A glutamate on a β-strand of the target, a FinO-like fertility inhibition protein from Cyanophyceae, offered its negative charge amid a surface of prolines, aliphatic side chains and basic residues. A nanobody was edited against this site, each round building on the best design so far, the reference. All structures and outcomes were computed, and no assay decided any of them.

Target: MDARSEITIKISGSLPPAKPAPNKKVEVELVDQNGLLFRVLLNGKSWRKAEANASEFAEWVASVSGKLAHNPETGFEIIDAGIQIFEKKKKDTTPVESDAVTESQASASA

Starting nanobody: DVQLVESGGGLVQPGGSLRLSCAASESISSFNLMAWYRQGPGEQRELVAVIWSNGGTYYADSVKGRFTISRDNAKNMVYLLMSNLRPEDTAVYYCNRARRLPWGQGTQVTVSS

Here is the predicted structure of the unmutated complex.
């Protein structure tokens, strides 16, 4: 049986610190609600963009996604990982044409 | 790799307080995070609290509002202040730098009326 695992971890509140890693990447360590540690290598440029957006948005959710791997020495890793960050809006934002003014919002979708 | 020595555990009554200490053999300011875990009788080791190098924190829902993790980089120490303790908090408590081998010996906390 050939099975593959993909994982998405959502982060809110604050981003963890990152360390430099080879190949213009950064390393971050995430802990989920179940106490599982994930080591993640991310493109350095993508990480800096996420940091900039996190400081700009009043409320946000970041999504770290990739392939799940396991290293017996260090635990879980997320390989080929990317990060996206979304401005968090209050409740439903979809009914109005352009952004109805909401605190710290991305555009509402029509 | 890094040696970690936990201390400060003991027997307390429900509602009591304890402060656990973790002495590290290397500078903790160089780690991305430090954490406290616990393992109750017959249970798996579970995450209790995390402090990242930038000062961010995480707490398990079962301890949020009652426990406080902190660090003192100058003394190379990590602490867990536990307040309003409950029998369910009875466990061996471990500090670690992200669930990496080796684990320390831990410190026993027993909450019993």
């Amino acid at each position: 049986m050939d099975a593959r695992s993909e994982i998405t971890i959502k982060i809110s509140g604050s981003l963890p610190p990152a360390k430099p890693a080879p190949n213009k990447k950064v390393e971050v360590e995430l802990v989920d609600q179940n106490g599982l540690l994930f080591r993640v290598l991310l493109n350095g440029k993508s990480w800096r963009k996420a940091e900039a957006n996190a400081s700009e948005f009043a409320e946000w959710v970041a999504s770290v996604s990739g392939k799940l791997a396991h290293n017996p020495e260090t635990g879980f890793e997320i390989i080929d990982a990317g990060i996206q960050i979304f401005e968090k809006k209050k409740k439903d934002t979809t009914p109005v044409e352009s952004d109805a003014v909401t605190e710290s919002q991305a555009s509402a979708s029509a | 790799d890094v040696q970690l020595v936990e201390s400060g555990g003991g027997l307390v009554q429900p509602g009591g307080s304890l402060r656990l200490s973790c002495a590290a053999s290397e500078s903790i300011s160089s780690f991305n995070l430090m954490a406290w875990y616990r393992q109750g009788p017959g249970e798996q080791r579970e995450l209790v609290a995390v402090i990242w190098s930038n000062g961010g924190t995480y707490y398990a829902d079962s301890v949020k509002g009652r426990f406080t993790i902190s660090r003192d980089n100058a003394k190379n120490m990590v602490y867990l202040l536990m307040s309003n303790l409950r029998p369910e908090d009875t466990a061996v408590y471990y500090c670690n730098r992200a669930r990496r081998l080796p684990w320390g010996q831990g410190t026993q906390v027993t909450v019993s009326s």

Numbering ran sequentially along each chain, not by an antibody scheme. All edits were in the binder.

The first round combined p.Trp52Ile, p.Asn54Leu and p.Arg100Gly. In CDR2, Trp52 had rested on target Pro16, Pro17 and Val31 and hydrogen-bonded to the Glu29 backbone, while Asn54 met Pro17. In CDR3, Arg100 had formed a salt bridge with target Glu29. The edits loosened predicted binding, and no reliable pose emerged. Losing the indole and the charge pair together may have been too costly.

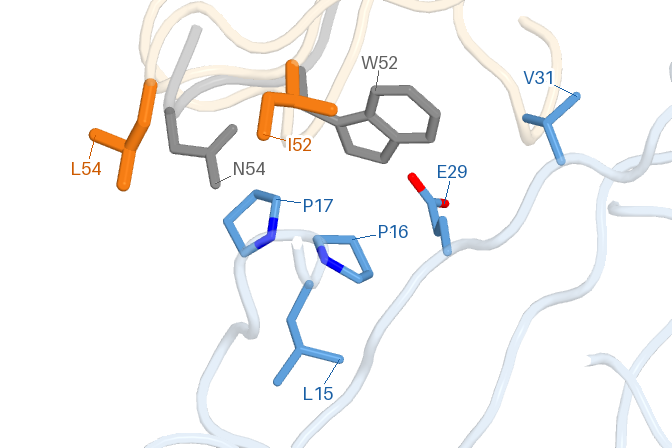
Edits p.Trp52Ile and p.Asn54Leu on the reference pose near target Pro16, Pro17, Glu29 and Val31, with old side chains gray, new ones orange and target residues blue. Only one of the repeated predictions is pictured each time, with dashes for its possible hydrogen bonds; the text follows the consensus of the predictions, so the two can differ.

Next came p.Leu33Phe, p.Tyr58Asp and p.Arg100Ser. Leu33 of CDR1 had lain against target Glu29, the partner of Arg100, and Tyr58 of CDR2 had grazed target Asp32. The variant was a worse predicted binder, with no dependable placement. Serine could not keep the salt bridge, and the new aspartate may have repelled Asp32.

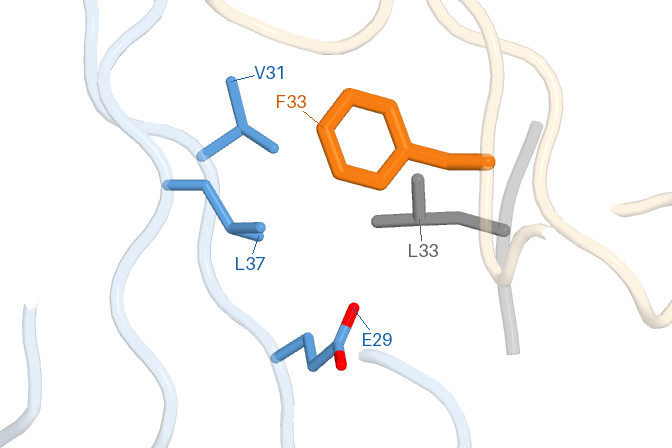
Edit p.Leu33Phe beside target Glu29, Val31 and Leu37.

Round three paired p.Ser53Tyr with p.Tyr58Ser, at CDR2 residues that had only brushed target Pro17 and Asp32, respectively. The modelled hold was looser and the pose uncertain. Such faint contacts did not explain the result.

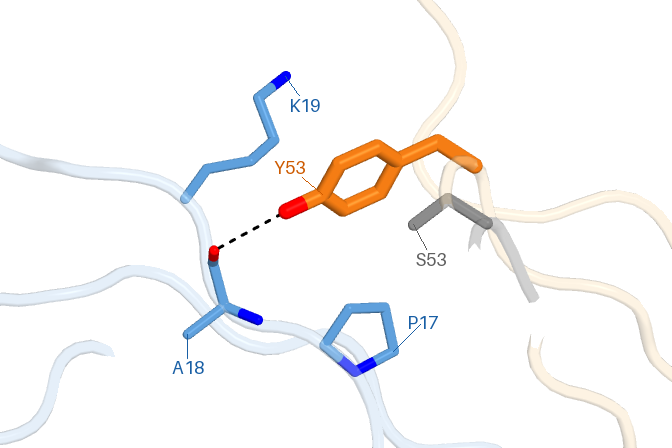
Edit p.Ser53Tyr near target Pro17, Ala18 and Lys19.

Round four applied p.Asn54Phe at the contact with target Pro17 and p.Arg100Lys at the salt bridge to Glu29. Predicted affinity went down, and the complex could not be placed reliably. Lysine kept the charge, so the ring's bulk or the loss of arginine's geometry may have mattered.

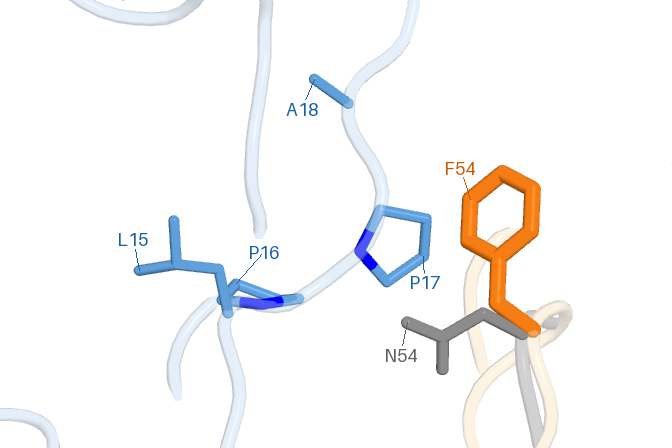
Edit p.Asn54Phe on the reference pose, beside target Leu15 through Ala18.

Round five tested p.Tyr58Ser alone, removing the ring that skimmed target Asp32. Computed affinity fell, without a trustworthy pose. The tyrosine apparently contributed more than its light contact suggested, and this edit could have sufficed for the loss in round three.

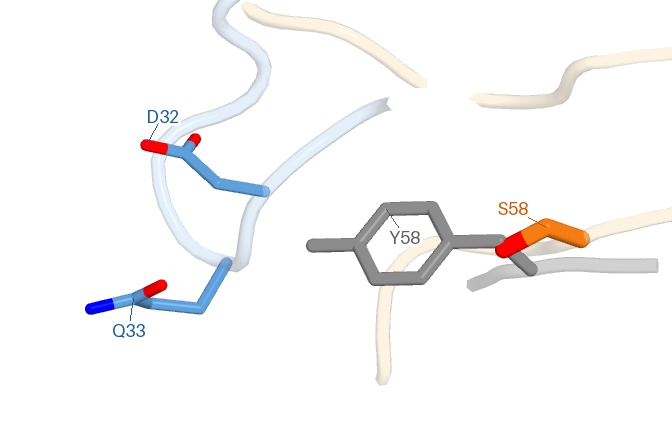
Edit p.Tyr58Ser near target Asp32 and Gln33.

Round six joined p.Tyr58Ser to p.Asn32Tyr and p.Leu33Arg, whose original CDR1 residues had contacted target Lys19 and Glu29, respectively. The combination weakened predicted binding and left the pose unresolved. Because p.Tyr58Ser was unfavorable by itself, little could be inferred about its companions.

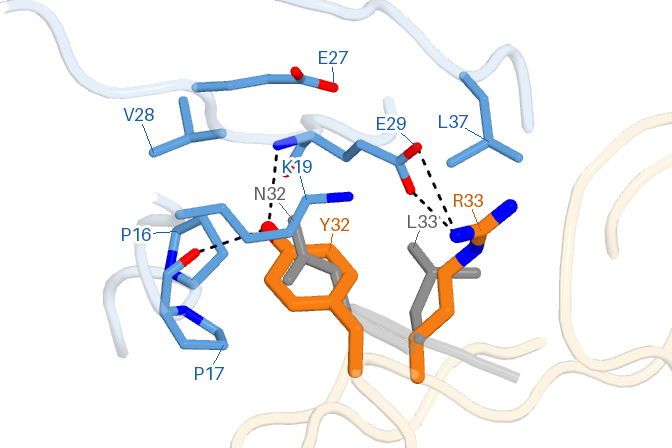
Edits p.Asn32Tyr and p.Leu33Arg near target Pro17, Lys19, Glu27 and Glu29.

Round seven made the single edit p.Arg99Ser, at a CDR3 residue with no lasting target contact. The variant was a better predicted binder and became the reference. Ser99 lightly touched the target's Glu73–Gly75 stretch, while binder Asn32 gained a hydrogen bond to target Glu29 and the binder's Ala98 backbone gained one to target Arg39. Removing a long, unpartnered cation may have let CDR3 settle nearer that arginine.

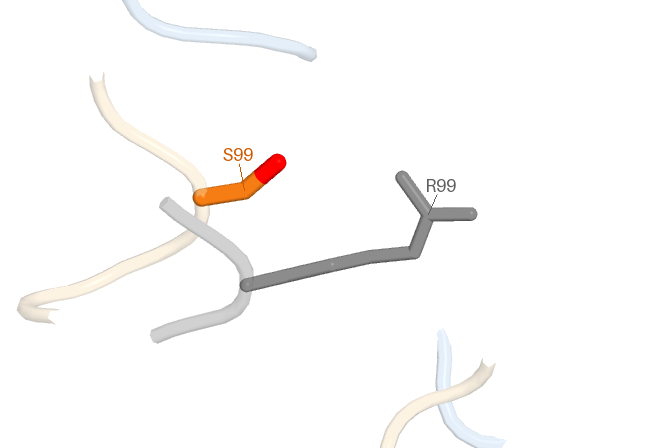
Edit p.Arg99Ser, with no target residue close enough to be drawn.

In round eight, p.Asn32His replaced an amide that lay against target Lys19 and Glu29 and hydrogen-bonded to the latter. The modelled hold was far looser, with no credible pose. A rigid ring may have fitted this spot poorly.

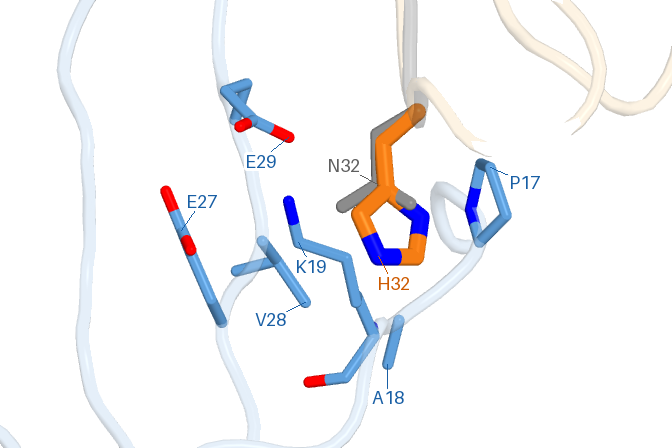
Edit p.Asn32His on the reference pose, among target Pro17 to Lys19 and Glu27 to Glu29.

Round nine brought p.Leu33Phe, p.Asn54Trp and p.Ala98Glu. Leu33 had touched target Glu29 and Leu37, and Asn54 Pro17; Ala98 had met Leu37 and bonded to Arg39 through its own backbone. Predicted affinity dropped steeply, and no pose was secure. All three side chains grew, so crowding was plausible.

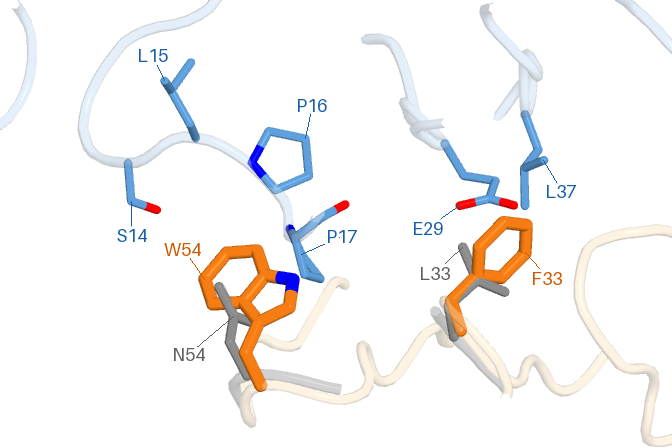
Edits p.Asn54Trp and p.Leu33Phe on the reference pose, near target Pro16, Pro17, Glu29 and Leu37.

Round ten combined p.Ser53Gly, at the marginal contact with target Pro17, and p.Leu101Glu. Leu101 of CDR3 had leaned on target Glu73, their backbones hydrogen-bonded. Computed affinity fell sharply, leaving the placement in doubt. Repulsion between the glutamates was a possible cause, as was added flexibility in CDR2.

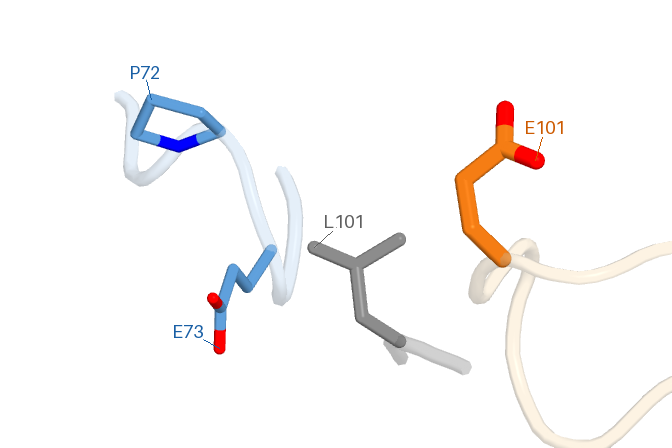
Edit p.Leu101Glu beside target Pro72 and Glu73.

Round eleven introduced p.Ala98Gly and p.Arg100Tyr. Ala98 still met target Leu37 and Arg39. Arg100 by then formed salt bridges with target Glu27 and Glu29 but also pressed against the like-charged Arg39. The pair tightened predicted binding and was carried forward. Gly98 gave up Leu37 but kept the backbone bond to Arg39. Tyr100 lay along target His70 and Pro72 through Gly75, hydrogen-bonding to His70 and, backbone to backbone, to Glu73. Broad packing and relief of repulsion may have outweighed the lost salt bridges, although neither edit was tested alone.

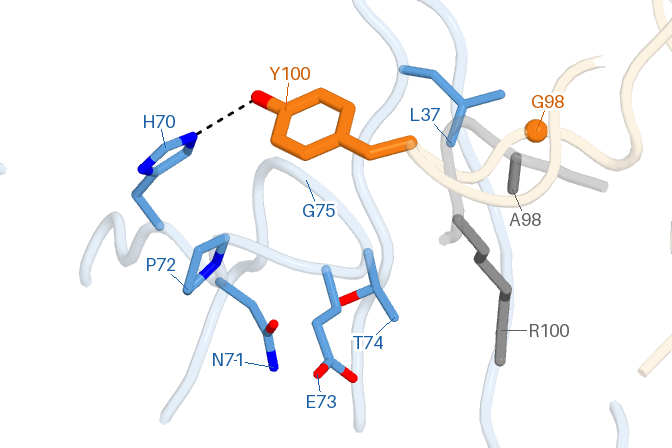
Edits p.Arg100Tyr and p.Ala98Gly beside target Leu37 and His70 through Gly75.

Round twelve tried p.Trp52Tyr, p.Tyr58Leu and p.Tyr100His. Trp52 had covered target Pro17 and Val31 and bonded to the Glu29 backbone, Tyr58 had come to rest on Val31 and Gly35, and Tyr100 had lined the Glu73 loop. The variant was a worse predicted binder, and its pose shifted. Tyr52 lay on target Leu15 through Pro17, Leu58 grazed Ser12 and Ser14, and His100 met Leu37. Binder Leu33 reached target Val31 and framework Tyr37 bonded to the target's Gly35 backbone, but the hydrogen bonds from binder Asn32 to Glu29 and Leu101 to Glu73 vanished. The larger aromatics had probably helped fix the orientation.

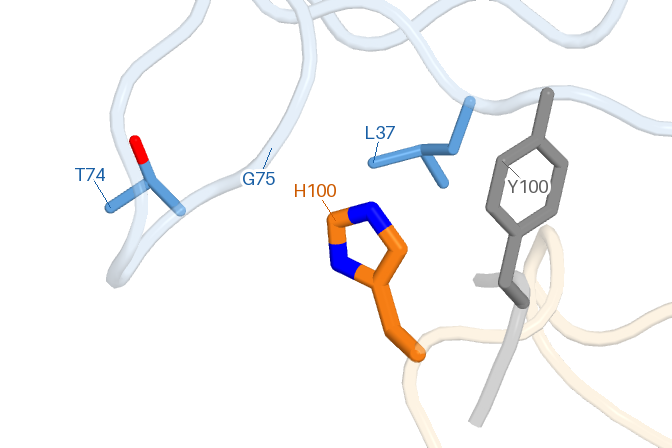
Edit p.Tyr100His near target Leu37, Thr74 and Gly75, with the old binder laid onto the new pose.

Round thirteen comprised p.Leu33Phe, p.Asn54Asp and p.Ser99Ala. Leu33 had contacted target Glu29 and Leu37, Asn54 had contacted Pro17, and Ser99 now donated a hydrogen bond to the Glu73 backbone. The modelled hold was much looser and the pose indeterminate. Extra bulk, a charge against proline or the missing hydroxyl could each have contributed.

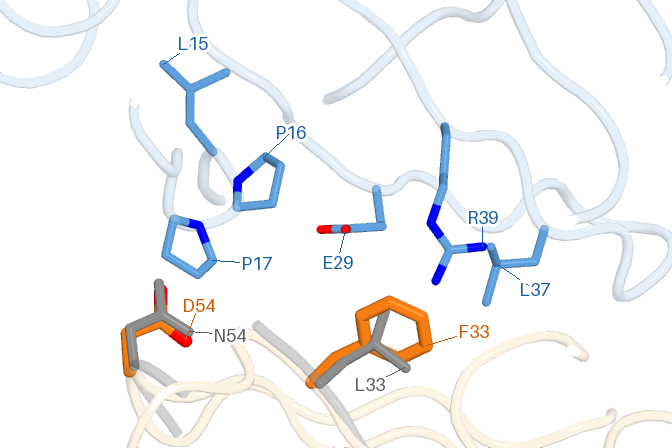
Edits p.Leu33Phe and p.Asn54Asp on the reference pose, near target Pro17, Glu29 and Leu37.

Round fourteen paired p.Leu33Gln, at the contact with target Glu29 and Leu37, and p.Arg97Phe, at a CDR3 residue just within reach of target Arg39. Predicted affinity went down markedly, with no convincing pose. A polar amide may have suited Leu37 poorly, though the phenylalanine could equally have disturbed CDR3.

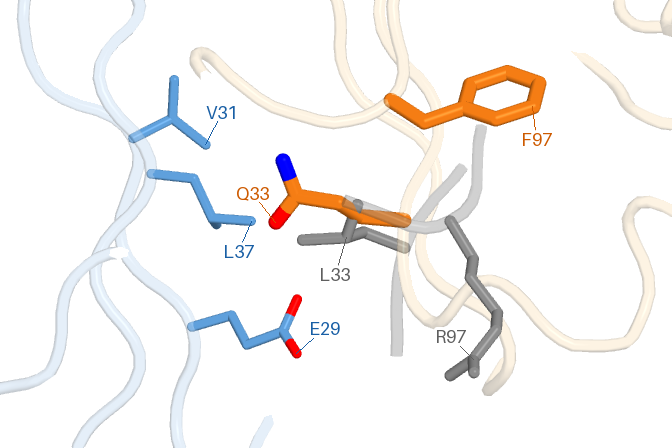
Edits p.Leu33Gln and p.Arg97Phe near target Glu29, Val31 and Leu37.

Round fifteen applied p.Asn32Leu, p.Thr57Ser and p.Ser99His. Asn32 had hydrogen-bonded to target Glu29 and Ser99 to the Glu73 backbone, while Thr57 of CDR2 had no stable contact. Computed affinity rose, and the variant became the reference. Leu32 nestled among target Pro17 to Lys19 and Glu27 to Glu29, Ser57 stayed clear, and His99 skimmed Glu73 through Gly75. Binder Tyr100 left target His70 and Pro72 to lie against Arg39 and hydrogen-bond with it. Leucine's fit against the nonpolar portions of its neighbors may have repaid the lost bonds, but its share was not isolated.

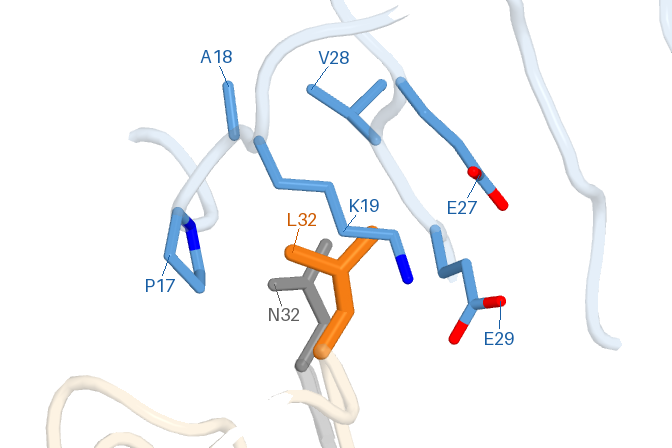
Edit p.Asn32Leu among target Pro17 to Lys19 and Glu27 to Glu29.

In round sixteen, p.Leu32Tyr replaced that leucine between target Pro17 and Glu29, and p.Leu33Ala trimmed the contact with Glu29 and Leu37. The edits greatly loosened predicted binding, and no firm pose remained. A ring may have overfilled one site while alanine underfilled the other.

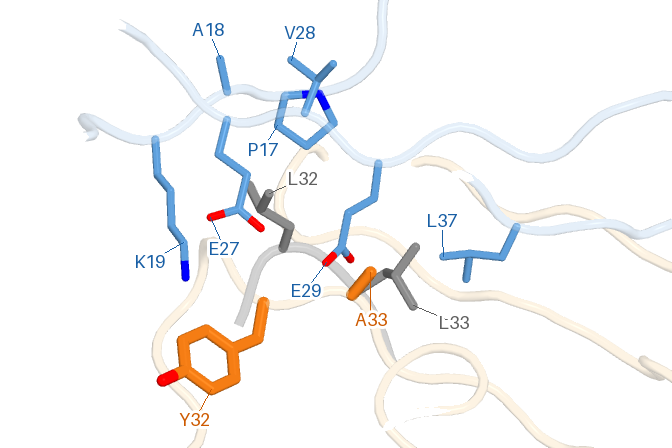
Edits p.Leu32Tyr and p.Leu33Ala on the reference pose, near target Pro17, Lys19, Glu29 and Leu37.

Round seventeen combined p.Ser30Gln, p.Leu32Asp and p.Leu101Lys. Ser30 of CDR1 had brushed target Lys19, Leu32 had sat beside Glu27 and Glu29, and Leu101 had held Glu73 by packing and a backbone bond. The variant was a far worse predicted binder and could not be positioned reliably. Aspartate plausibly repelled the glutamates, and any attraction between Lys101 and Glu73 did not compensate.

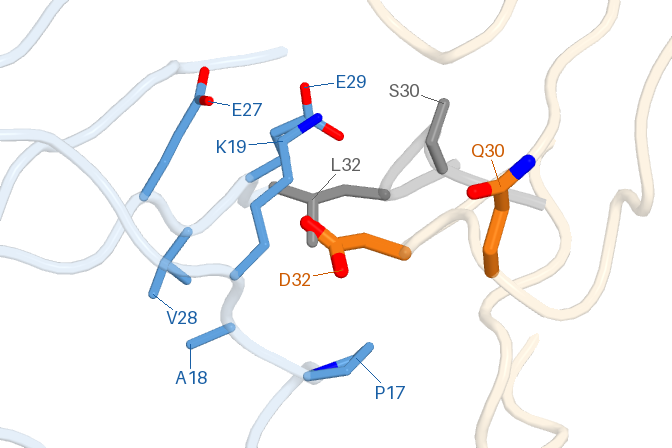
Edits p.Leu32Asp and p.Ser30Gln near target Lys19, Glu27 and Glu29.

The best design came from round fifteen, differing from the start by p.Asn32Leu, p.Thr57Ser, p.Ala98Gly, p.Arg99His and p.Arg100Tyr. It was predicted to bind far better, although its modelled interface carried only moderate confidence.

Best design: DVQLVESGGGLVQPGGSLRLSCAASESISSFLLMAWYRQGPGEQRELVAVIWSNGGSYYADSVKGRFTISRDNAKNMVYLLMSNLRPEDTAVYYCNRGHYLPWGQGTQVTVSS

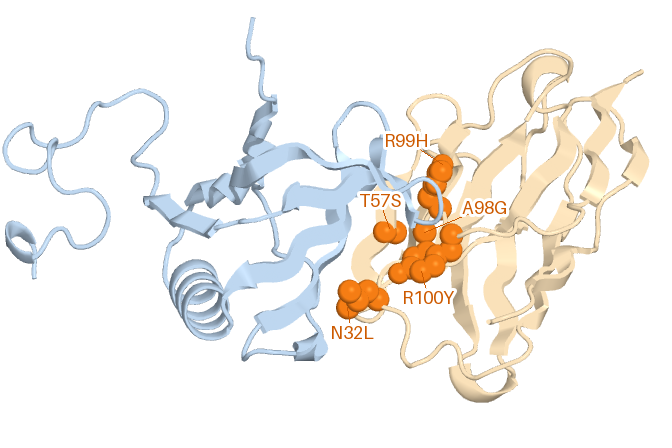
The final complex, with the target pale blue, the binder pale orange and side chains differing from the start as orange spheres.

The predictions favored a binder that covered this partly charged site through packing and backbone hydrogen bonds. In CDR1, they favored leucine at 32, between target Pro17 and Glu29, and at 33, over Glu29 and Leu37. Target Pro17 and Val31 suited Trp52, with its bond to the Glu29 backbone, flanked by Asn54, the aromatic Tyr58 and the never-edited framework Leu47. In CDR3, the favored arrangement was Gly98 and Tyr100 bonding to target Arg39, serine or histidine rather than arginine at 99, and Leu101 against target Glu73.

The clearest edits to avoid were histidine at 32 and serine at 58, each unfavorable alone. Aspartate or tyrosine at 32, replacements at 33, 52 or 54, and either charge at 101 also fared poorly in the predictions, but only alongside other edits, so those cautions remained tentative.